# Design review: an antibody Fv against Proline rich 5

Target, Proline rich 5: RQLLKTELGSFFTEYLQNQLLTKGMVILRDKIRFYEGQKLLDSLAETWDFFFSDVLPTLQAIFYPVQGKEPSVRQLALLHFRNTITLSVKLEDALARAHARVPPAIVQMLLVLQ

Starting Fv, numbered sequentially along each chain: VH: QVQLQESGPGLVKPSETLSLTCTVSGFSVRGSRWHWVRQAPGKGLEWLGVINVLGKATYNTPFTSRLTISVDTSKNQFSLKLSSVTAADTAVYYCARLTYDDSYHWGQGTLVTVSS VL: EIVLTQSPDFQSVTPKEKVTITCRASQSVGDDLHWYQQKPDQSPKLLIKHASTLESGIPSRFSGSGSGTDFTLTINSLEAEDAATYYCQQGSGKTVTFGQGTKLEIK

Co-folded model of the target and the binder:
Amino acid sequence: RQLLKTELGSFFTEYLQNQLLTKGMVILRDKIRFYEGQKLLDSLAETWDFFFSDVLPTLQAIFYPVQGKEPSVRQLALLHFRNTITLSVKLEDALARAHARVPPAIVQMLLVLQ
Amino acid sequence: QVQLQESGPGLVKPSETLSLTCTVSGFSVRGSRWHWVRQAPGKGLEWLGVINVLGKATYNTPFTSRLTISVDTSKNQFSLKLSSVTAADTAVYYCARLTYDDSYHWGQGTLVTVSS
Amino acid sequence: EIVLTQSPDFQSVTPKEKVTITCRASQSVGDDLHWYQQKPDQSPKLLIKHASTLESGIPSRFSGSGSGTDFTLTINSLEAEDAATYYCQQGSGKTVTFGQGTKLEIK
């Protein structure tokens, strides 16, 4: 009973990481990967809002019954967003501009992903 | 609603460090970009530097060796330290917030005089 | 560093006349050029942002134009309260610079 729950949770985690999360984050990344400066900030803000407001709650609803599994689907999704999207774009360069307009969604993203 | 209040000594001796604090109310200091600008009596505006949402400071070139801008999130403040001051550093010092819609919200300014 | 050079440095103007102030950037700033008004003993006040966008609450007699390196602030019918010093400002790169200022006085 305990072993079966652990194996089922591990299976769902592998499926999410290798299929849904990986492909989903690459699709989101590819929409913005070539942007720089203000265009990047605005586009990343939209991407984060869509992810945090729509994608993330949907994933948690679908995979919520997997109890005791670490990391959670929320943690995995946030890690994939950070590693595939946030860390792969020129965010620091865009934020270094003195008059960079920083959307509130970018500030929220930075607080959540730290 | 968002208010900025400069504070610090109005008189600083030559060679010492000028230290100013800007207290932010109505907004989190982590949520914006925070600037320092000064104006010597009868002179123009001079940008000193900014600290961005990542906590990275950028300084105007003449000040890179003497200027430090920092944030204290526990007190909701940001600050300026300018070392090795001379009479040329006598000025009104403004703190300012750059809003999302590219407007500057300015503090009222505080005069700092460098004199023996 | 991007240098902003304003012209003229000083101008004495009759009320109701049109006033033109120019700002030239040493390299392109796109439309990241903003105009401020400062009266004695007051904080600077934003008039025009992004070269030509009038800030909320600013009278329509103020207008801005230009892009790249050459910019103009126009006051279409000068009023007595417009006696002030005017600054252009840019922040297109990592640093912010102001023009040296243009002082307007009323004759």
């Amino acid at each position: 009973r305990q072993l079966l729950k652990t194996e089922l949770g591990s299976f769902f985690t592998e499926y999410l990481q290798n299929q849904l999360l990986t492909k989903g984050m690459v699709i989101l990344r590819d929409k913005i990967r070539f942007y720089e400066g203000q265009k990047l900030l605005d586009s990343l803000a939209e991407t984060w809002d869509f992810f945090f407001s729509d994608v993330l709650p949907t994933l948690q609803a679908i995979f919520y019954p997997v109890q005791g599994k670490e990391p959670s689907v929320r943690q995995l999704a946030l890690l994939h967003f950070r590693n595939t999207i946030t860390l792969s774009v020129k965010l620091e360069d865009a934020l270094a501009r003195a008059h960079a307009r920083v959307p509130p969604a970018i500030v929220q993203m930075l607080l959540v992903l730290q | 609603q968002v208010q900025l209040q400069e504070s610090g000594p109005g008189l600083v001796k030559p060679s010492e460090t000028l230290s100013l604090t800007c207290t932010v109310s109505g907004f989190s200091v982590r949520g914006s970009r925070w600037h320092w600008v000064r104006q010597a009596p009868g002179k123009g505006l001079e940008w000193l530097g900014v600290i961005n949402v990542l906590g990275k400071a950028t300084y105007n070139t003449p000040f890179t060796s003497r200027l430090t801008i920092s944030v204290d999130t526990s007190k909701n403040q940001f600050s300026l330290k300018l070392s090795s001051v001379t009479a040329a550093d006598t000025a009104v010092y403004y703190c300012a917030r750059l809003t999302y819609d590219d407007s500057y919200h300015w503090g009222q300014g505080t005069l700092v005089t460098v004199s023996s | 560093e991007i240098v902003l050079t304003q012209s003229p440095d000083f101008q004495s103007v009759t009320p109701k006349e049109k006033v033109t102030i120019t700002c030239r950037a040493s390299q392109s700033v796109g439309d990241d050029l903003h105009w401020y008004q400062q009266k004695p003993d007051q904080s600077p006040k934003l008039l025009i942002k992004h070269a030509s966008t009038l800030e909320s609450g600013i009278p329509s007699r103020f207008s801005g134009s230009g892009s790249g390196t050459d910019f103009t602030l126009t006051i279409n019918s000068l009023e007595a309260e417009d006696a002030a010093t005017y600054y252009c400002q840019q922040g297109s790169g990592k640093t912010v610079t102001f023009g040296q200022g243009t002082k307007l006085e009323i004759k």

Every structure and binding outcome described here is computationally predicted, not measured.

## Round 1: VH N52M + VH Y100F + VL G91Y

VH Asn52 hydrogen-bonds to the target's Leu95 backbone, VH Tyr100 lies along target Arg101 through Pro104, and VL Gly91 makes backbone hydrogen bonds to target His99. Replacing all three is predicted to be very harmful. No reliable pose emerges; tyrosine may crowd His99, but no mutation is isolated.

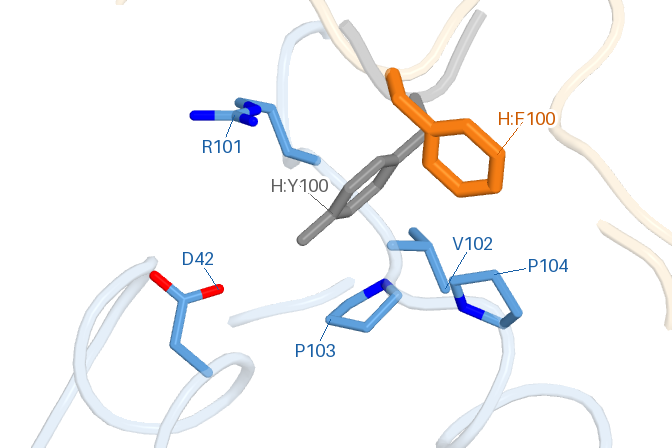
VH Y100F overlaid on the earlier pose near target Arg101 through Pro104, with the old side chain gray, the new orange and the target blue. In every panel, a dashed line is a polar contact in that particular model; the discussion ignores those that don't recur across predictions.

## Round 2: VH G31R + VL K94S

VH Gly31 grazes target Val107, and VL Lys94 rests against target Ala96. The predicted effect is negative. The Fv's placement is uncertain, so contacts offer no explanation.

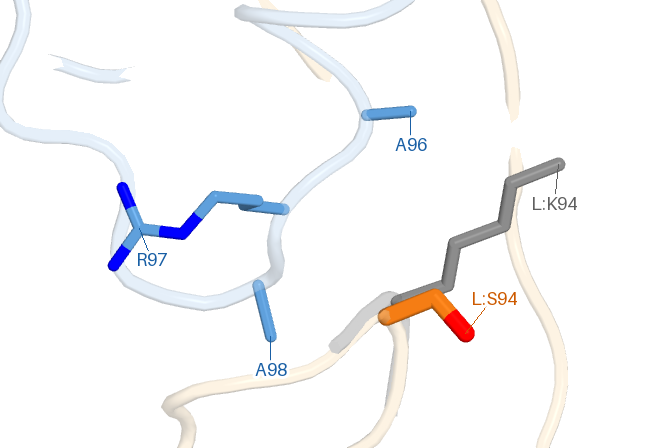
VL K94S beside target Ala96, Arg97 and Ala98.

## Round 3: VH V53I + VL K94S

VH Val53, against target Leu95 and Val102, gains a carbon, while VL Lys94 again shortens beside target Ala96. The pair is predicted to impair binding. Without a dependable pose, the cause stays unclear.

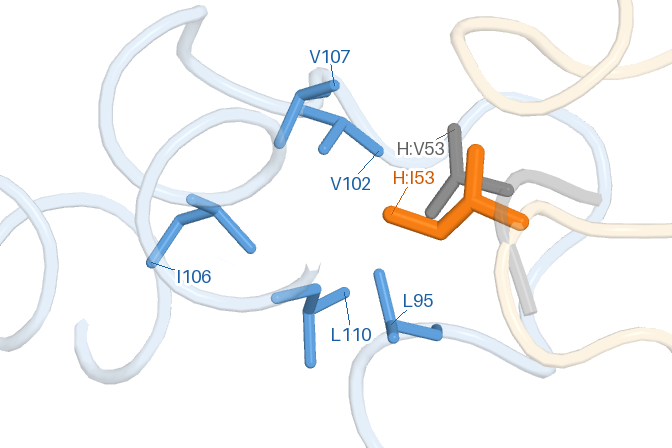
VH V53I among target Leu95, Val102 and Leu110.

## Round 4: VH H35A + VH D102N + VL G93A

VH Asp102 forms a salt bridge with target Arg101. VH His35 brushes target Ala98, whose backbone hydrogen-bonds with VL Gly93. Predicted binding suffers greatly. The pose is unresolved, though neutralizing Arg101's partner plausibly contributes.

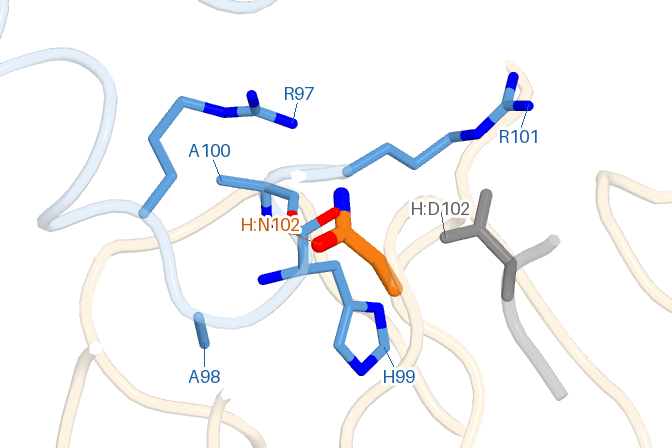
VH D102N overlaid on the earlier pose near target Arg97 through Arg101.

## Round 5: VH R30E + VH R33E + VL G91L

VH Arg30 contacts target Leu111 and Gln114, VH Arg33 meets target Ala100 and Val102, and VL Gly91 holds target His99. The predicted effect is strongly negative. With no trustworthy pose, either charge reversal or the bulky leucine could be responsible.

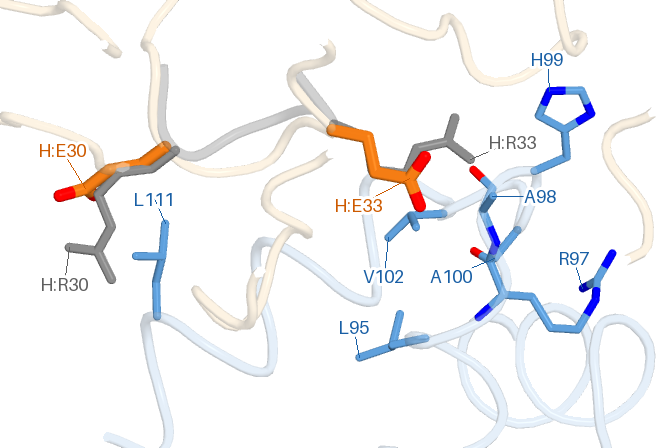
VH R30E + VH R33E overlaid on the earlier pose near target Ala100, Val102 and Leu111.

## Round 6: VH R30H + VH D102Y + VL G91L

These mutations replace polar partners of target Gln114, Arg101 and His99, respectively. They are predicted to impair binding severely. Placement is again uncertain, but all three variants with a large side chain at VL 91 fare badly, suggesting limited room.

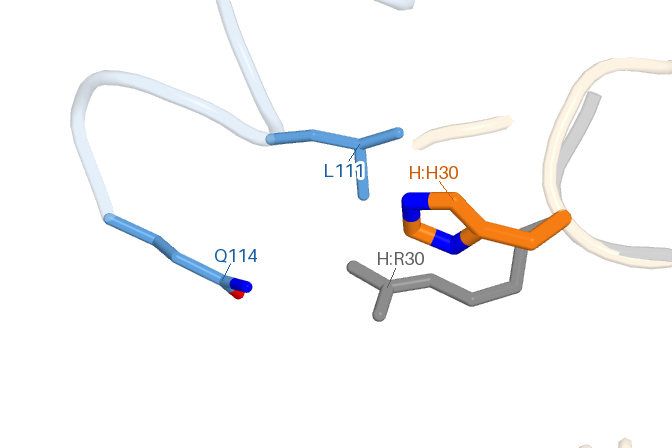
VH R30H overlaid on the earlier pose near target Leu111 and Gln114.

## Round 7: VH R33P + VH V53I + VL K94S

Round 3's pair returns with proline replacing VH Arg33, which hydrogen-bonds to the target's Ala100 backbone and touches Val102. The combination is predicted to improve binding greatly and becomes the working design.

VH Pro33 keeps only the Val102 contact, VH Ile53 retains valine's partners, and VL Ser94 skims target Ala98. VH Trp47 and Val50 now meet Ala98 and VH Tyr100 hydrogen-bonds to target Asp42, although VL Asp32 releases target His99. Only proline distinguishes this variant from round 3, so it earns the credit in this background, perhaps by stiffening CDR-H1 or removing arginine's bulk.

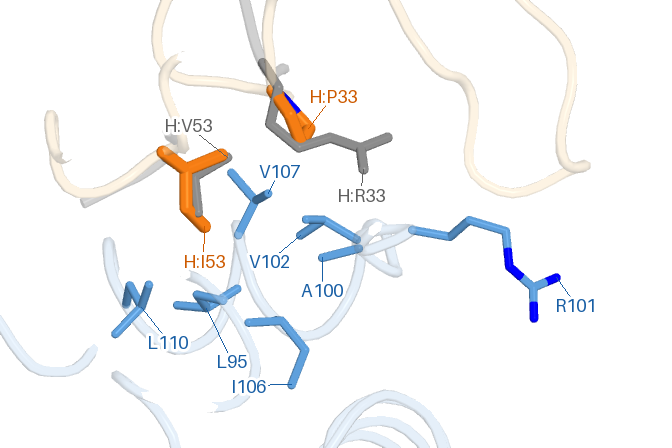
VH R33P + VH V53I near target Leu95, Ala100 and Val102.

## Round 8: VH L54F + VL H50E

VH Leu54 sits against target Glu92 and Leu95; VL His50 just reaches target Arg101. The pair is predicted to be harmful. VH Phe54 adds target Leu110 and VL Glu50 forms a salt bridge with Arg101, gains that leave the result unexplained.

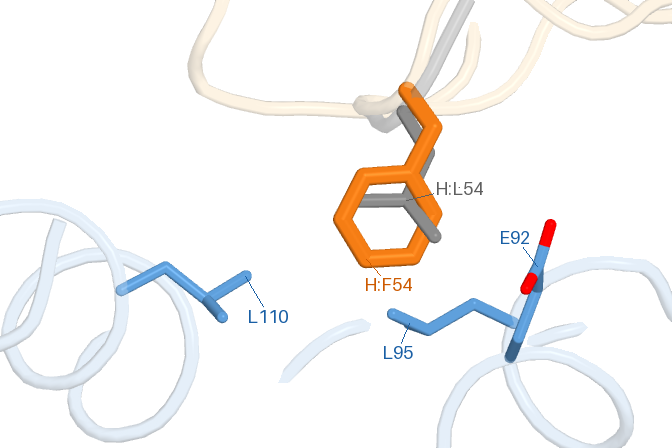
VH L54F beside target Glu92, Leu95 and Leu110.

## Round 9: VH L54F + VL S94F

Phenylalanine replaces both VH Leu54, on target Glu92 and Leu95, and VL Ser94, near target Ala98. A large loss of binding is predicted. VH Phe54 again reaches target Leu110 and VL Phe94 covers target Ala96 and Arg97, but VH Trp47, Val50 and Asn52 lose their contacts. The rings may displace the Fv.

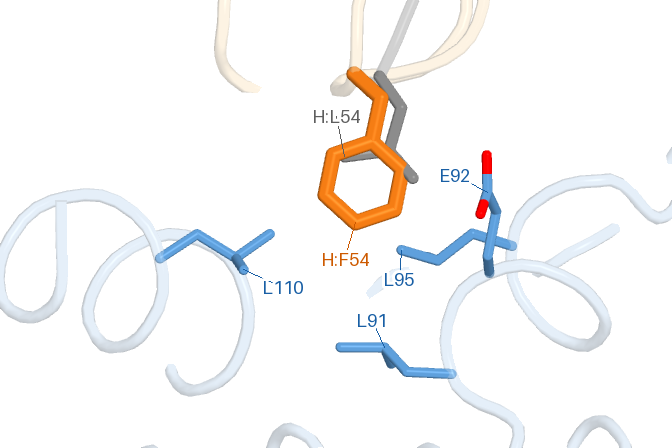
VH L54F among target Leu91, Glu92, Leu95 and Leu110.

## Round 10: VH R30Y + VH P33S + VH Y100S

VH Arg30 now grazes target Val107, VH Pro33 touches target Val102, and VH Tyr100 spans target Asp42 and Arg101 through Pro104. The predicted effect is sharply negative. VH Tyr30 and Ser33 find no lasting partner, and VH Ser100 scarcely reaches Arg101. Losing the proline, the aromatic surface or both probably matters.

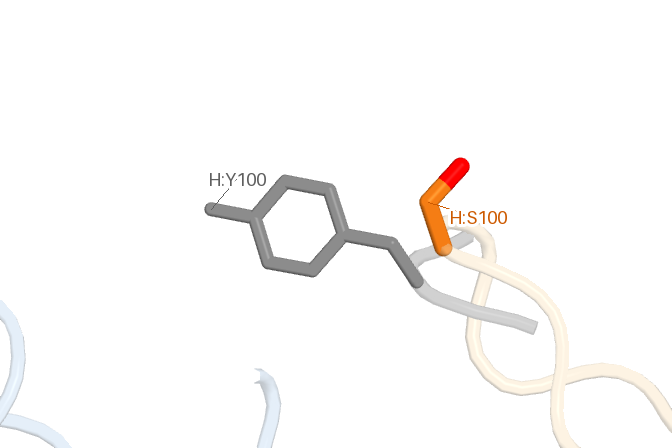
VH Y100S, with the old binder overlaid on the new pose and no target residue close enough to draw.

## Round 11: VH N52R + VH D102P

VH Asn52 bonds to the target's Leu95 backbone, and VH Asp102 leans on target Arg101. These mutations are predicted to be very harmful. VH Arg52 trades the hydrogen bond for contact with target Ala96, while VH Pro102 nearly loses Arg101. Arginine may be too long for asparagine's role.

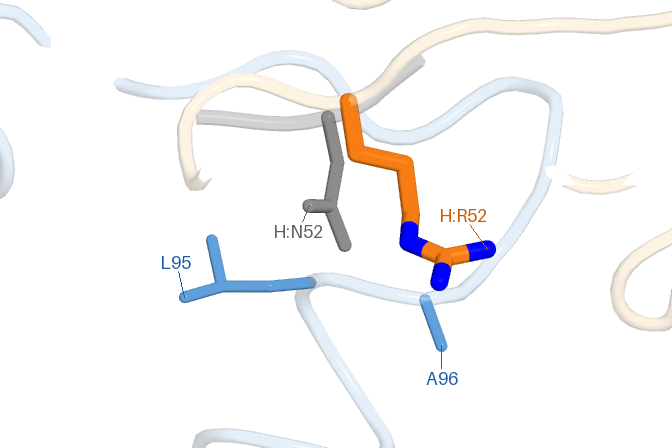
VH N52R beside target Leu95 and Ala96.

## Round 12: VH I53M + VH Y100Q

VH Ile53 bridges target Leu95 and Val102, while VH Tyr100 covers the target's Arg101 loop. Predicted binding falls steeply. VH Met53 keeps only Val102, and VH Gln100 merely brushes Arg101. Flexible side chains probably fit here less well than the branch and ring they replace.

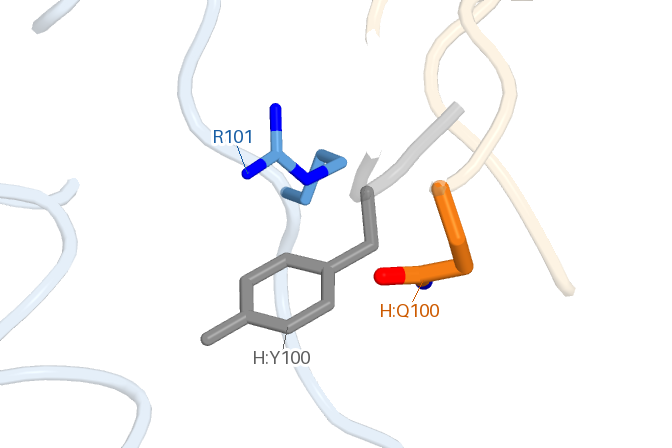
VH Y100Q near target Arg101, with the old binder overlaid on the new pose.

## Round 13: VH G31I + VH L98T

VH Gly31 borders target Val107, and VH Leu98 supports target His99 and Arg101. The pair is predicted to impair binding greatly. VH Ile31 gains nothing and VH Thr98 disengages, suggesting threonine is too short and polar to support the loop.

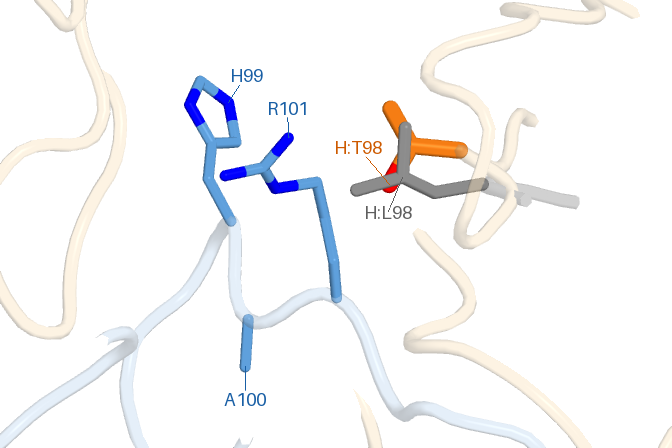
VH L98T near target His99, Ala100 and Arg101.

## Round 14: VH G31Y + VH T99E + VL H50Y

The original contacts are faint: VH Gly31 with target Val107, and VH Thr99 and VL His50 with target Arg101. The predicted effect is negative. VH Tyr31 engages target Val107 and Leu111, while VL Tyr50 meets Arg101 and VH Asp102 loses it. That exchange may be unfavorable.

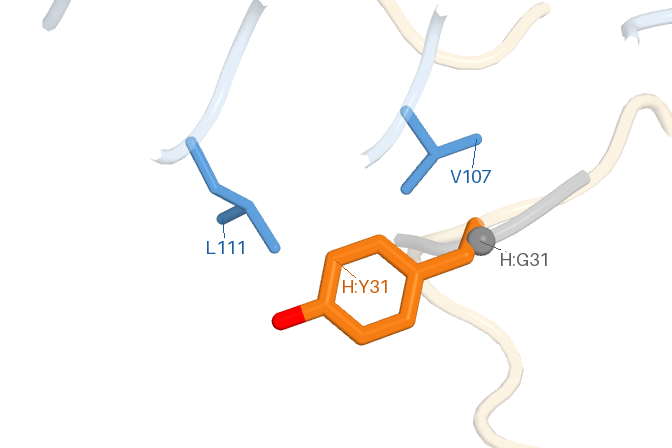
VH G31Y beside target Val107 and Leu111.

## Round 15: VH S103G + VL G91A + VL V96I

VH Ser103 has no stable target partner; VL Val96 contacts target His99, which VL Gly91 now only skims. The set is predicted to be harmless but no better, and is not kept. VH Gly103 stays free, VL Ala91 touches and hydrogen-bonds to His99, and VL Ile96 meets target Ala98. Contacts lost by VH Pro33, Trp47 and Val50 may offset the gains.

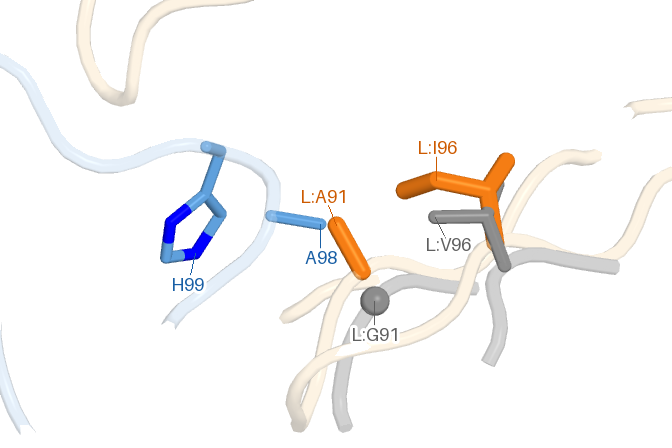
VL G91A + VL V96I near target Ala98 and His99, with the old binder overlaid on the new pose.

## Round 16: VH V50F + VH L54N + VL V96A

VH Val50 touches target Ala98, VH Leu54 target Glu92 and Leu95, and VL Val96 target His99. Together the mutations are predicted to be harmful. VH Phe50 spreads across target Ala96 through Ala98, but VH Asn54 and VL Ala96 make only glancing contacts. Their lost hydrophobic packing may outweigh the ring's contribution.

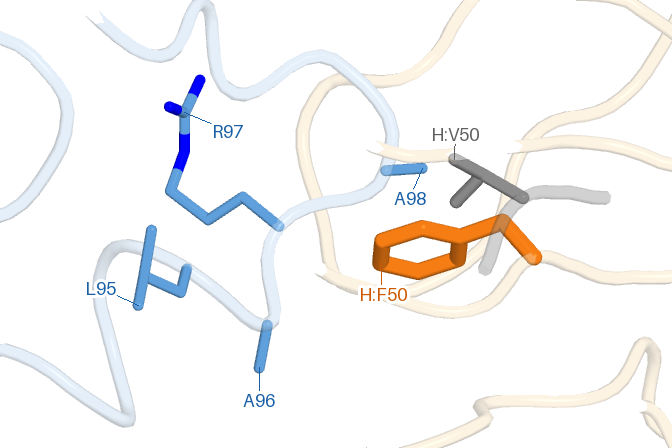
VH V50F beside target Leu95 through Ala98.

## Round 17: VH V50W + VH D102E

VH Val50, on target Ala98, becomes aromatic, and VH Asp102, on target Arg101, lengthens. This pair is predicted to be helpful and joins the working design.

VH Trp50 covers target Ala96 through Ala98, and VH Glu102 restores the salt bridge to Arg101. VH Leu54 regains target Leu110 and VL Asp32 regains target His99, while VH Pro33 leaves target Val102 and VH Tyr100 loses its bond to target Asp42. Broader packing and the acid's longer reach could both help; neither is tested alone.

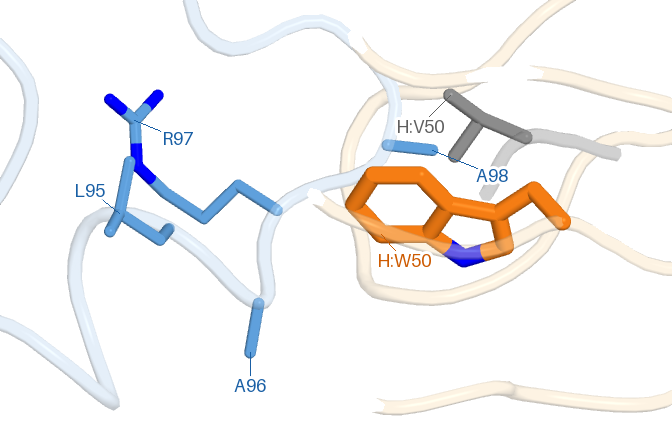
VH V50W beside target Leu95 through Ala98.

## Round 18: VH R30S + VH Y100F + VL G91D

VH Arg30 holds target Leu111 and Gln114, VH Tyr100 lines target Arg101 through Pro103, and VL Gly91 grazes target Ala98 and His99. Predicted binding is about unchanged, so the working design stands. VL Asp91 contacts His99 and bonds to it through the backbone, but VH Ser30 and Phe100 largely disengage and VH Glu102 loses its salt bridge. The contacts do not explain why this costs so little.

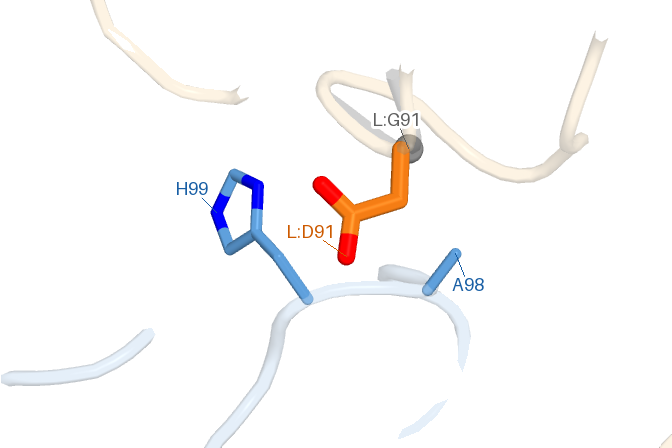
VL G91D beside target Ala98 and His99.

## The resulting design

The best design comes from round 17 and is predicted to bind far better than the start. It carries VH R33P + V50W + V53I + D102E and VL K94S.

Sequence: VH: QVQLQESGPGLVKPSETLSLTCTVSGFSVRGSPWHWVRQAPGKGLEWLGWINILGKATYNTPFTSRLTISVDTSKNQFSLKLSSVTAADTAVYYCARLTYDESYHWGQGTLVTVSS VL: EIVLTQSPDFQSVTPKEKVTITCRASQSVGDDLHWYQQKPDQSPKLLIKHASTLESGIPSRFSGSGSGTDFTLTINSLEAEDAATYYCQQGSGSTVTFGQGTKLEIK

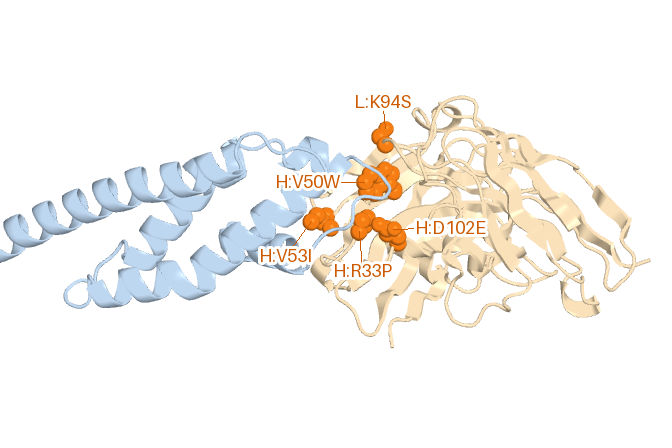
The whole complex, with the target pale blue, the binder pale orange and mutated side chains as orange spheres.

## What this target wants

The predictions favor a binder that cradles the target's Arg97 to Pro103 loop. They suggest tryptophan at VH 50 over target Ala96 through Ala98, an acid at VH 102 for target Arg101, and VH Leu98, VH Tyr104 and VL Asp32 around target His99. An aromatic at VH 100 appears preferable to serine or glutamine.

On the neighboring helices, aliphatic VH Ile53 and Leu54 suit target Leu95 and Leu110. VH Asn52 and VL Gly93 supply hydrogen bonds to the target's backbone. Proline is favored at VH 33, possibly for loop shape more than contact.

The predictions discourage tyrosine or leucine at VL 91, phenylalanine at VH 54, and replacing VH Asn52 or Leu98, although each warning comes from combined mutations. Added contacts alone are a poor guide, especially when they displace existing ones.